# Substitutions in a minibinder against the Hungatella head fiber protein

The site on the Hungatella head fiber protein posed a mixed chemical problem: a helical surface rich in leucine, valine and other nonpolar residues, bordered by polar and charged groups. A binder at such a site must bury nonpolar surface without crowding it or stripping charges of water for no return.

Target sequence: MERIKINEKLYDLVVNGVQLTDQGGKVIFQPAAATFAEVEVDVKATKAITVLDDAGEPILTRSDLVYAGRLTKDDNYIVGTEPVQIGADPESSDPITETRDVIGTVMIAEFRVPDLREQLAATQAQLAYVAMMGGIDLEEV

Starting minibinder, 83 residues: SPEIFRLFQRLLDFLGRIGDSPERQEMAFQILVNIVEMMRKAGREERGEPPANNQLTPEELAELRAVFRELLREQQEEYRRSQ

Folding the sequences together gives this model.
Amino acid sequence: MERIKINEKLYDLVVNGVQLTDQGGKVIFQPAAATFAEVEVDVKATKAITVLDDAGEPILTRSDLVYAGRLTKDDNYIVGTEPVQIGADPESSDPITETRDVIGTVMIAEFRVPDLREQLAATQAQLAYVAMMGGIDLEEV
Amino acid sequence: SPEIFRLFQRLLDFLGRIGDSPERQEMAFQILVNIVEMMRKAGREERGEPPANNQLTPEELAELRAVFRELLREQQEEYRRSQ
């Protein structure tokens, strides 16, 4: 099971849950015990999103994305399939199965690449903040 | 971009004044990383190139860390001389 780390918290991904291009996109994951509000805090605060394999090793990190302002909770999402025995072969007694959908709750979070103006403003604010914390007046040019 | 260059100049001023605080030095390095990523993006847009991943690789981060250490040393020496 691949997982996604958002704001230092781990969430289980669904199959094909990472739908990101170079421009951003969406991630689809199971919130488990987290509430919508808790997930919303994480997506708003995160500096990066990291996809981990089932051994816990990072396989993708995006630190160039910001939360796009759209978070959806879906209680009726197909999270997998399972075999269900519907009978038996009268000759061999082998089970006859069919595949049924497993329904679960997911969060769908959208992320995007900020434009240059947004990136510049955020970086300017970051520098101003750390200078202020250190009591340093920077030149305004 | 004139705005990115001005931000870089402000970062250089900050480097001269942060002393030997590992926390402040790390914050300054992350700002430098952000500036480099912005310069890559701005350059690609100016050349009309398709969008691409502007994140630095681990090798590029290591190279930038070495450059950062030199900038930090140079700016701190310059600041001391101006006092």

None of these binders was made or assayed, and all structures and binding effects were computed. Each trial was compared with the template, the best design up to that point, and substitutions were carried forward only where stated.

1. Binder arginine 10, in the first helix, was changed to asparagine. Its contacts were unknown because the starting design could not be placed reliably on the target. The variant ranked worse. Its placement was also uncertain, so no structural reason could be given.

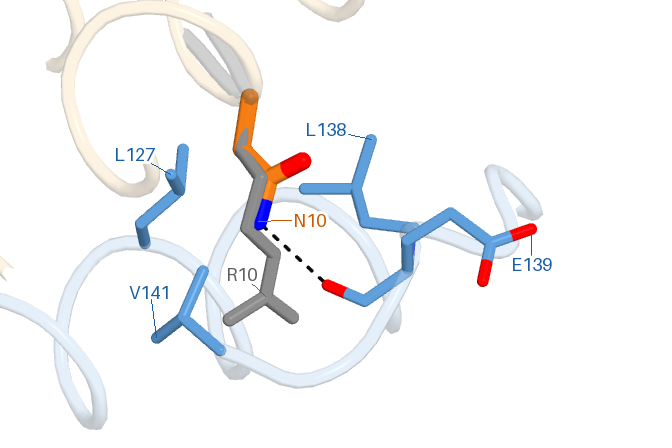
Binder arginine 10 (gray) to asparagine (orange), with target Leu127, Leu138, Glu139 and Val141 in blue. Throughout, dashed lines are the polar contacts of just the one model drawn; some don't hold up in repeat predictions, and the text doesn't count them.

2. In the binder's second helix, arginine 24 to glutamate was combined with alanine 42 to glutamine. Neither original residue had assignable contacts. The calculation disfavored the pair. The binding geometry remained unresolved, leaving the loss unexplained.

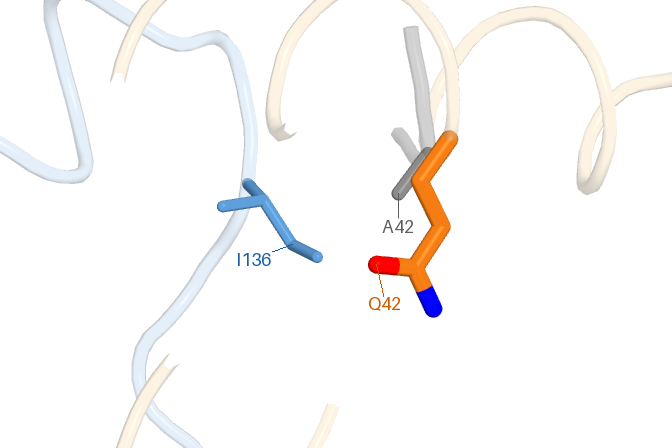
Binder alanine 42 to glutamine, with target Ile136 and the old binder superposed on the new pose.

3. Binder glutamine 55, a loop residue whose partners were likewise unknown, was changed to arginine. The result was a large predicted gain, and the variant became the template. In a now well-defined complex, Arg55 formed salt bridges with target Asp22 and Asp64 and lay against target Arg62. Pairing with the carboxylates probably anchored the loop and outweighed repulsion from the neighboring arginine.

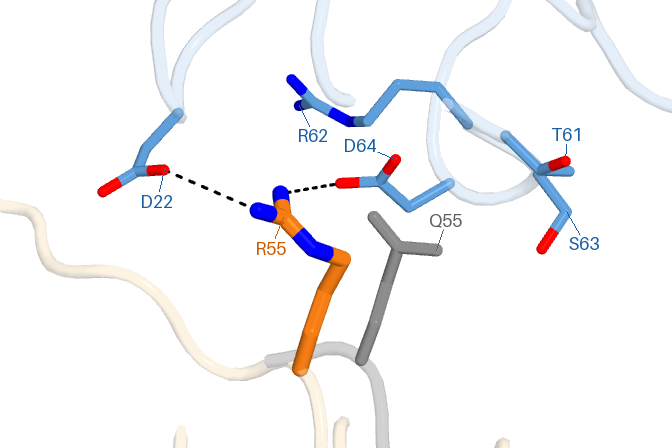
Binder glutamine 55 to arginine, with target Asp22, Arg62 and Asp64.

4. Phenylalanine 14 to leucine replaced a ring in the binder's first helix that touched target Leu127, Val130, Ala131, Ile136 and Leu138. The variant ranked better and was carried forward. Leucine kept all these partners except Leu127, which binder Arg10 picked up, while binder Arg24 reached target Met133 and Gly134. The smaller nonpolar side chain may have let both helices settle closer.

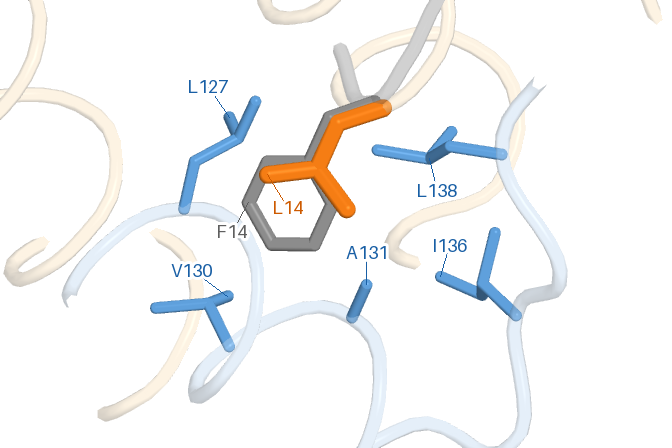
Binder phenylalanine 14 to leucine, with target Leu127, Val130, Ala131, Ile136 and Leu138.

5. Binder aspartate 13 to arginine was paired with arginine 24 to leucine. Asp13 had touched target Leu138, and Arg24 had covered target Val130, Met133 and Gly134. A predicted gain brought both substitutions into the template. Arg13 met target Val141, and Leu24 rested on target Met133. Binder Leu14 exchanged target Ile136 and Leu138 for Val141, binder Ile18 took up Ile136, and binder Arg17 traded a hydrogen bond to the target's Asp137 backbone for a salt bridge with Glu140. Better charge matching with the target's acidic tail or a nonpolar partner for Met133 could have contributed, but the effects were not separated.

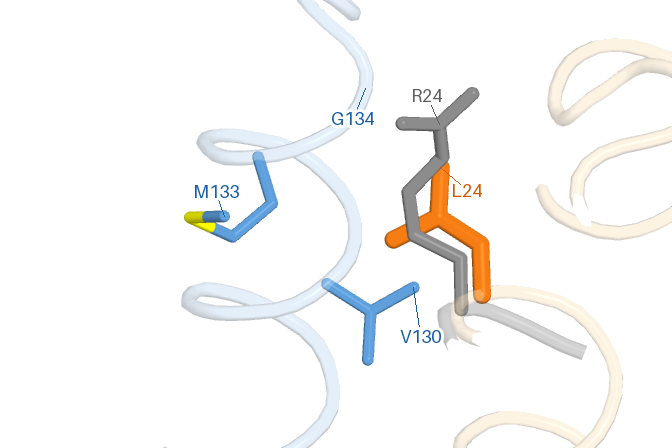
Binder arginine 24 to leucine, with target Val130, Met133 and Gly134.

6. Binder isoleucine 18, which met target Ile136 from the first helix, was changed to tyrosine. This ranked far worse. Tyr18 still touched Ile136, and other nonpolar contacts appeared, so the contacts did not explain the loss. The larger ring and its hydroxyl may have been hard to accommodate.

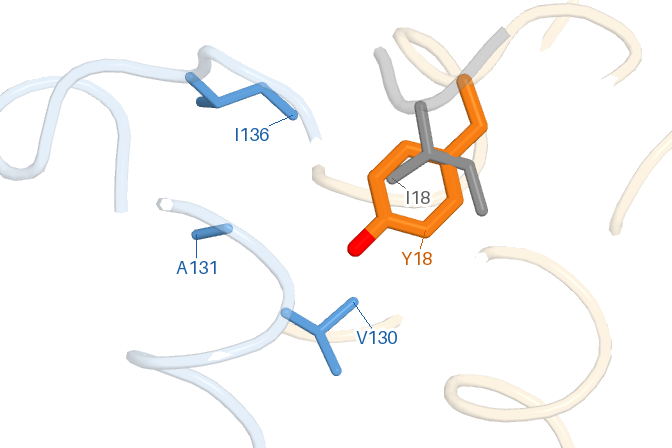
Binder isoleucine 18 to tyrosine, with target Val130, Ala131 and Ile136.

7. Binder arginine 13 to glutamine and asparagine 53 to glutamate altered residues touching target Val141 and Asp22, respectively. The ranking was essentially unchanged. Gln13 hydrogen-bonded to the backbone of target Glu139, while Glu53 made a backbone hydrogen bond to Asp22 but put its charge near target Asp22 and Asp64. Binder Arg17 and Arg55 lost their respective salt bridges to target Glu140 and Asp22. The new contacts possibly offset these costs.

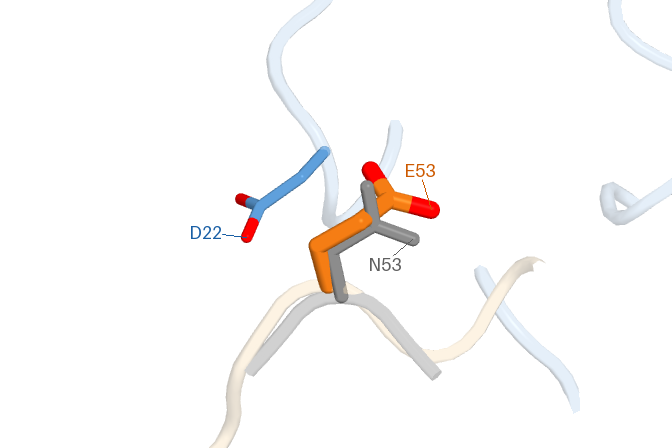
Binder asparagine 53 to glutamate, with target Asp22.

8. Glutamate 3, lying against target Leu120 at the start of the binder's first helix, was changed to glutamine. The calculation showed no preference. Gln3 kept the contact, suggesting that charge mattered little there.

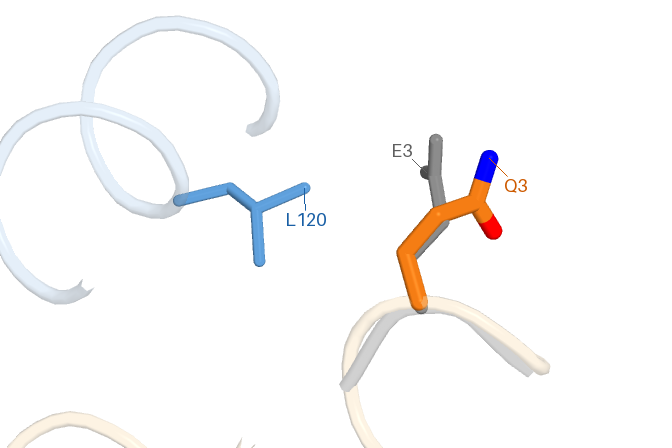
Binder glutamate 3 to glutamine, with target Leu120.

9. Binder arginine 17 to isoleucine was combined with leucine 24 to alanine. Arg17 had touched target Ile136 and paired with Glu140, and Leu24 had contacted target Met133. A predicted loss followed. Ile17 retained Ile136 without the salt bridge, Ala24 only grazed target Val130, and binder Ile18 left Ile136. Lost charge pairing, reduced nonpolar burial or both may have been responsible.

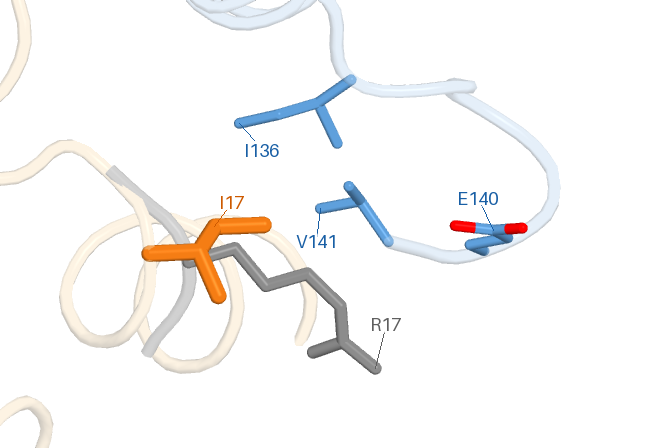
Binder arginine 17 to isoleucine, with target Ile136, Glu140 and Val141.

10. This trial changed binder leucine 11 to phenylalanine and arginine 55 to proline. Leu11 had only brushed target Leu127, whereas Arg55 had bridged target Asp22 and Asp64. The variant ranked worse. Phe11 remained peripheral, Pro55 found no lasting partner, and binder Pro51 and Ala52 lost their contacts with target Gln23. Release of the loop seemed the likelier cause, although it was not isolated.

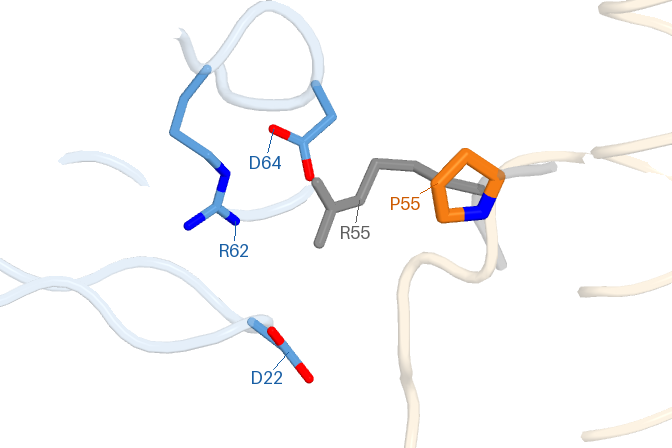
Binder arginine 55 to proline, with target Asp22, Arg62 and Asp64.

11. Binder arginine 17 to glutamine was made together with arginine 55 to glutamate. The former had paired with target Glu140, the latter with target Asp22 and Asp64. The calculation strongly disfavored the combination. Gln17 still touched target Ile136, but the salt bridges were gone and Glu55 sat near Asp64. Repulsion between carboxylates plausibly compounded the loss of attraction.

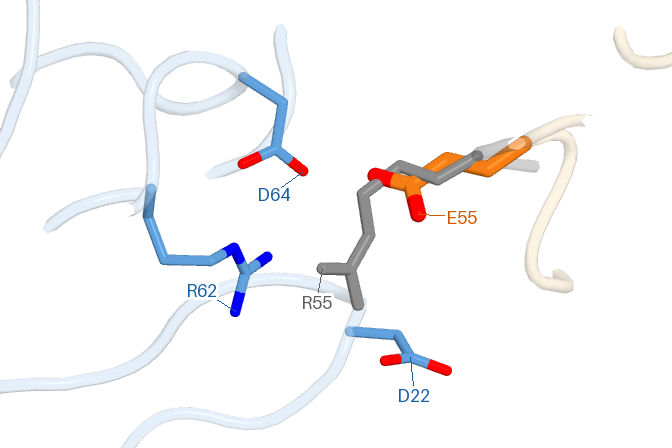
Binder arginine 55 to glutamate, with target Asp22, Arg62 and Asp64.

12. Binder arginine 17, the partner of target Ile136 and Glu140, was changed to lysine. The variant ranked level with the template. Lys17 preserved both interactions and added a hydrogen bond to the Glu140 backbone, so either long, positive side chain appeared adequate.

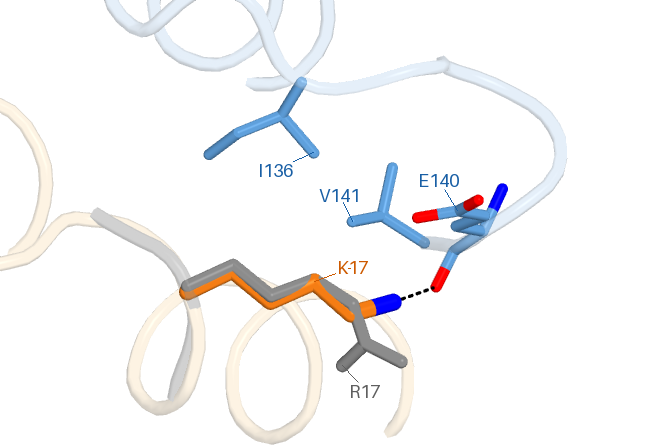
Binder arginine 17 to lysine, with target Ile136, Glu140 and Val141.

13. Glutamate 45 to leucine altered a residue of the binder's second helix that scarcely reached target Leu116. Neither gain nor loss was predicted. Leu45 made fuller contact with Leu116 and binder Lys41 hydrogen-bonded to the backbone of target Pro114, but binder Pro51 left target Gln23. Extra burial at this edge apparently brought little net benefit.

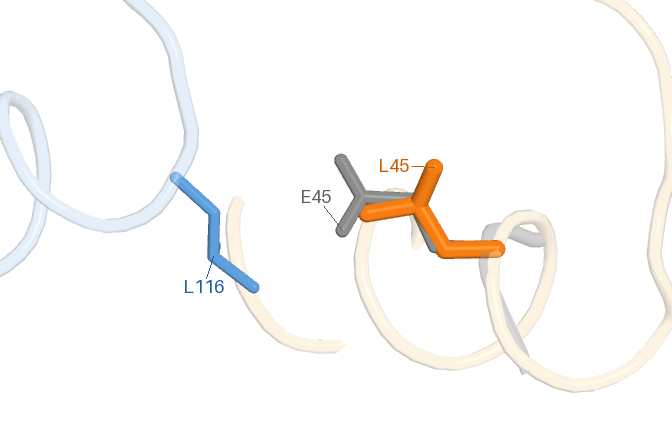
Binder glutamate 45 to leucine, with target Leu116.

14. Binder lysine 41, which lay along target Asp115 and Leu116 from the second helix, was changed to arginine. The ranking hardly moved. Arg41 kept those contacts and added hydrogen bonds to target Gln119 and the Pro114 backbone, which perhaps merely replaced bonds to water.

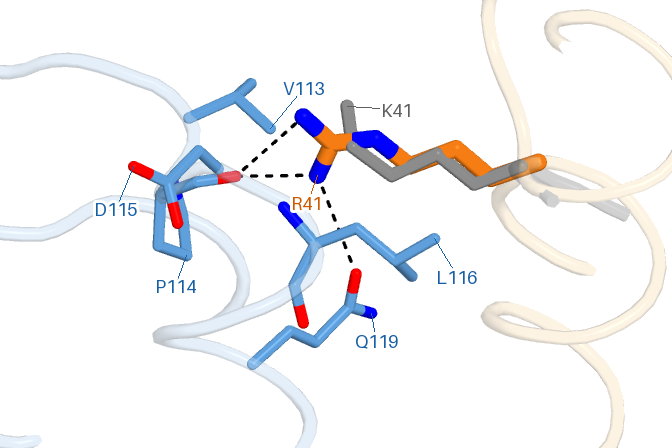
Binder lysine 41 to arginine, with target Pro114, Asp115, Leu116 and Gln119.

15. Glutamine 30, in marginal contact with target Gln126 from the binder's second helix, was changed to methionine. The predicted effect was neutral. Met30 had no persistent target partner, consistent with a position outside the main interface.

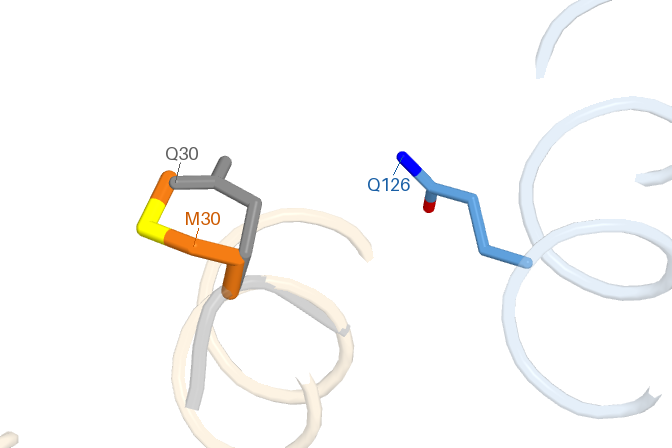
Binder glutamine 30 to methionine, with target Gln126.

16. Binder arginine 10 to asparagine was combined with arginine 13 to tyrosine. Both arginines had touched target Val141, and Arg10 also Leu127. The pair ranked worse. Asn10 retained only Leu127, Tyr13 met target Ile136, and binder Arg17 lost its salt bridge to target Glu140. Less positive charge beside the acidic tail may have contributed. Asn10 had also been disfavored alone in trial 1, although in a different background.

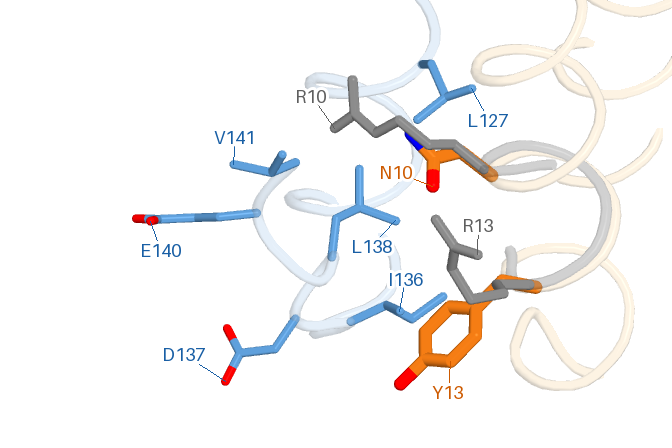
Binder arginine 13 to tyrosine and arginine 10 to asparagine, with target Leu127, Ile136, Glu140 and Val141.

17. Methionine 27 to alanine shortened a side chain of the binder's second helix that rested on target Tyr129 and Val130. The variant ranked about the same. Ala27 only skimmed target Gln126 and Val130, suggesting that the methionine contacts had contributed little.

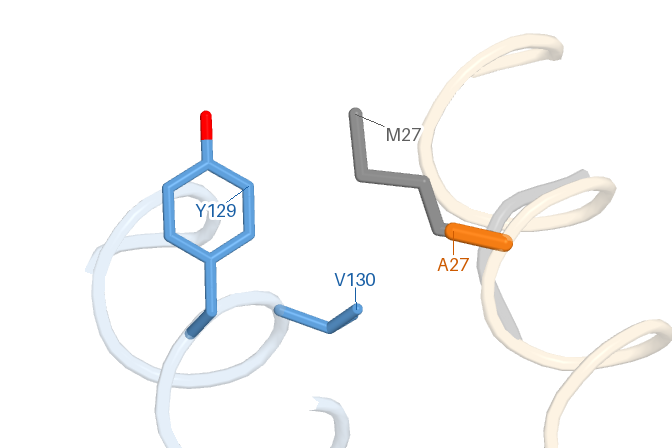
Binder methionine 27 to alanine, with target Tyr129 and Val130.

18. Binder glutamate 3 to leucine accompanied leucine 14 to tyrosine. Glu3 had touched target Leu120, and Leu14 target Val130, Ala131 and Val141. The predicted loss was large. Leu3 kept its partner, while Tyr14 gained target Leu127 and Ile136 and left Val141. Binder Arg10 lost Leu127 and Val141, and binder Ile18 lost Ile136. As with phenylalanine earlier, a ring at position 14 may have displaced its neighbors, though a cost from Leu3 was not excluded.

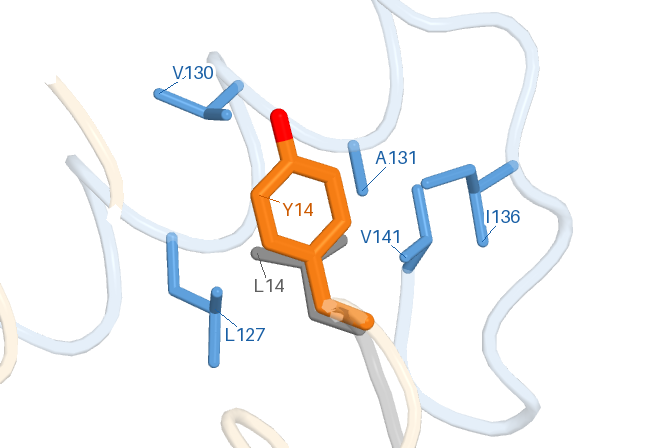
Binder leucine 14 to tyrosine, with target Leu127, Val130, Ala131, Ile136 and Val141.

19. Binder methionine 38 to histidine was paired with arginine 55 to tryptophan. From the second helix, Met38 had contacted target Leu116, Gln119, Leu120 and Thr123, while Arg55 had bridged target Asp22 and Asp64. The variant was disfavored by the calculation. His38 kept only Leu116 and Leu120, and Trp55 made just glancing contact with Asp64. Both poorer helix packing and the missing salt bridges were plausible causes.

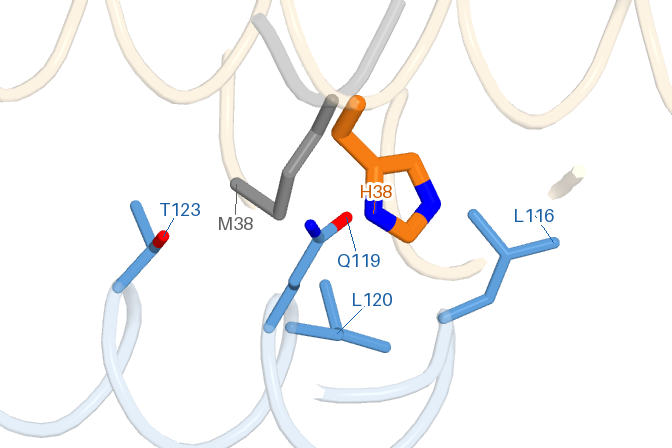
Binder methionine 38 to histidine, with target Leu116, Gln119, Leu120 and Thr123.

The best design overall was that of trial 5, carrying aspartate 13 to arginine, phenylalanine 14 to leucine, arginine 24 to leucine and glutamine 55 to arginine. It ranked far better than the start and had a confidently predicted interface.

Final sequence: SPEIFRLFQRLLRLLGRIGDSPELQEMAFQILVNIVEMMRKAGREERGEPPANNRLTPEELAELRAVFRELLREQQEEYRRSQ

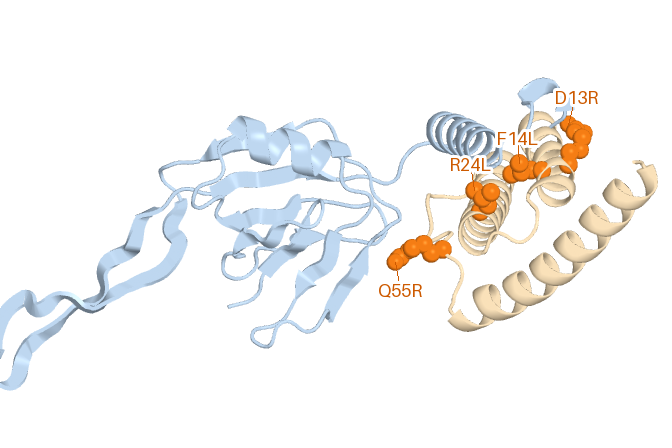
The final complex, with the target in pale blue, the binder in pale orange and side chains differing from the start as orange spheres.

The predictions favored a largely nonpolar face along the target helix, flanked by positive charges. The clearest preference was for binder Arg55 opposite target Asp22 and Asp64. At the target's acidic tail, arginine or lysine suited binder position 17, alongside Arg10 and Arg13, although trial 7 suggested that losing Arg13 and the Glu140 salt bridge could be compensated. Aliphatic side chains suited binder positions 14 and 18, against target Val130, Ala131 and Ile136. Binder Leu24, Ile31 and Met38 extended the modelled nonpolar face, and binder Asn34 and the Ala52 backbone hydrogen-bonded to target Gln126 and Gln23, respectively, but their individual contributions were not established.

Binder positions 3, 27, 30, 41 and 45 tolerated the single substitutions tried, without predicted gain. The predictions argued against aromatic rings at binder positions 14 and 18, asparagine at 10 and, on evidence mostly from paired substitutions, removal of the positive charge at 17 or 55, especially with an acidic residue at 55.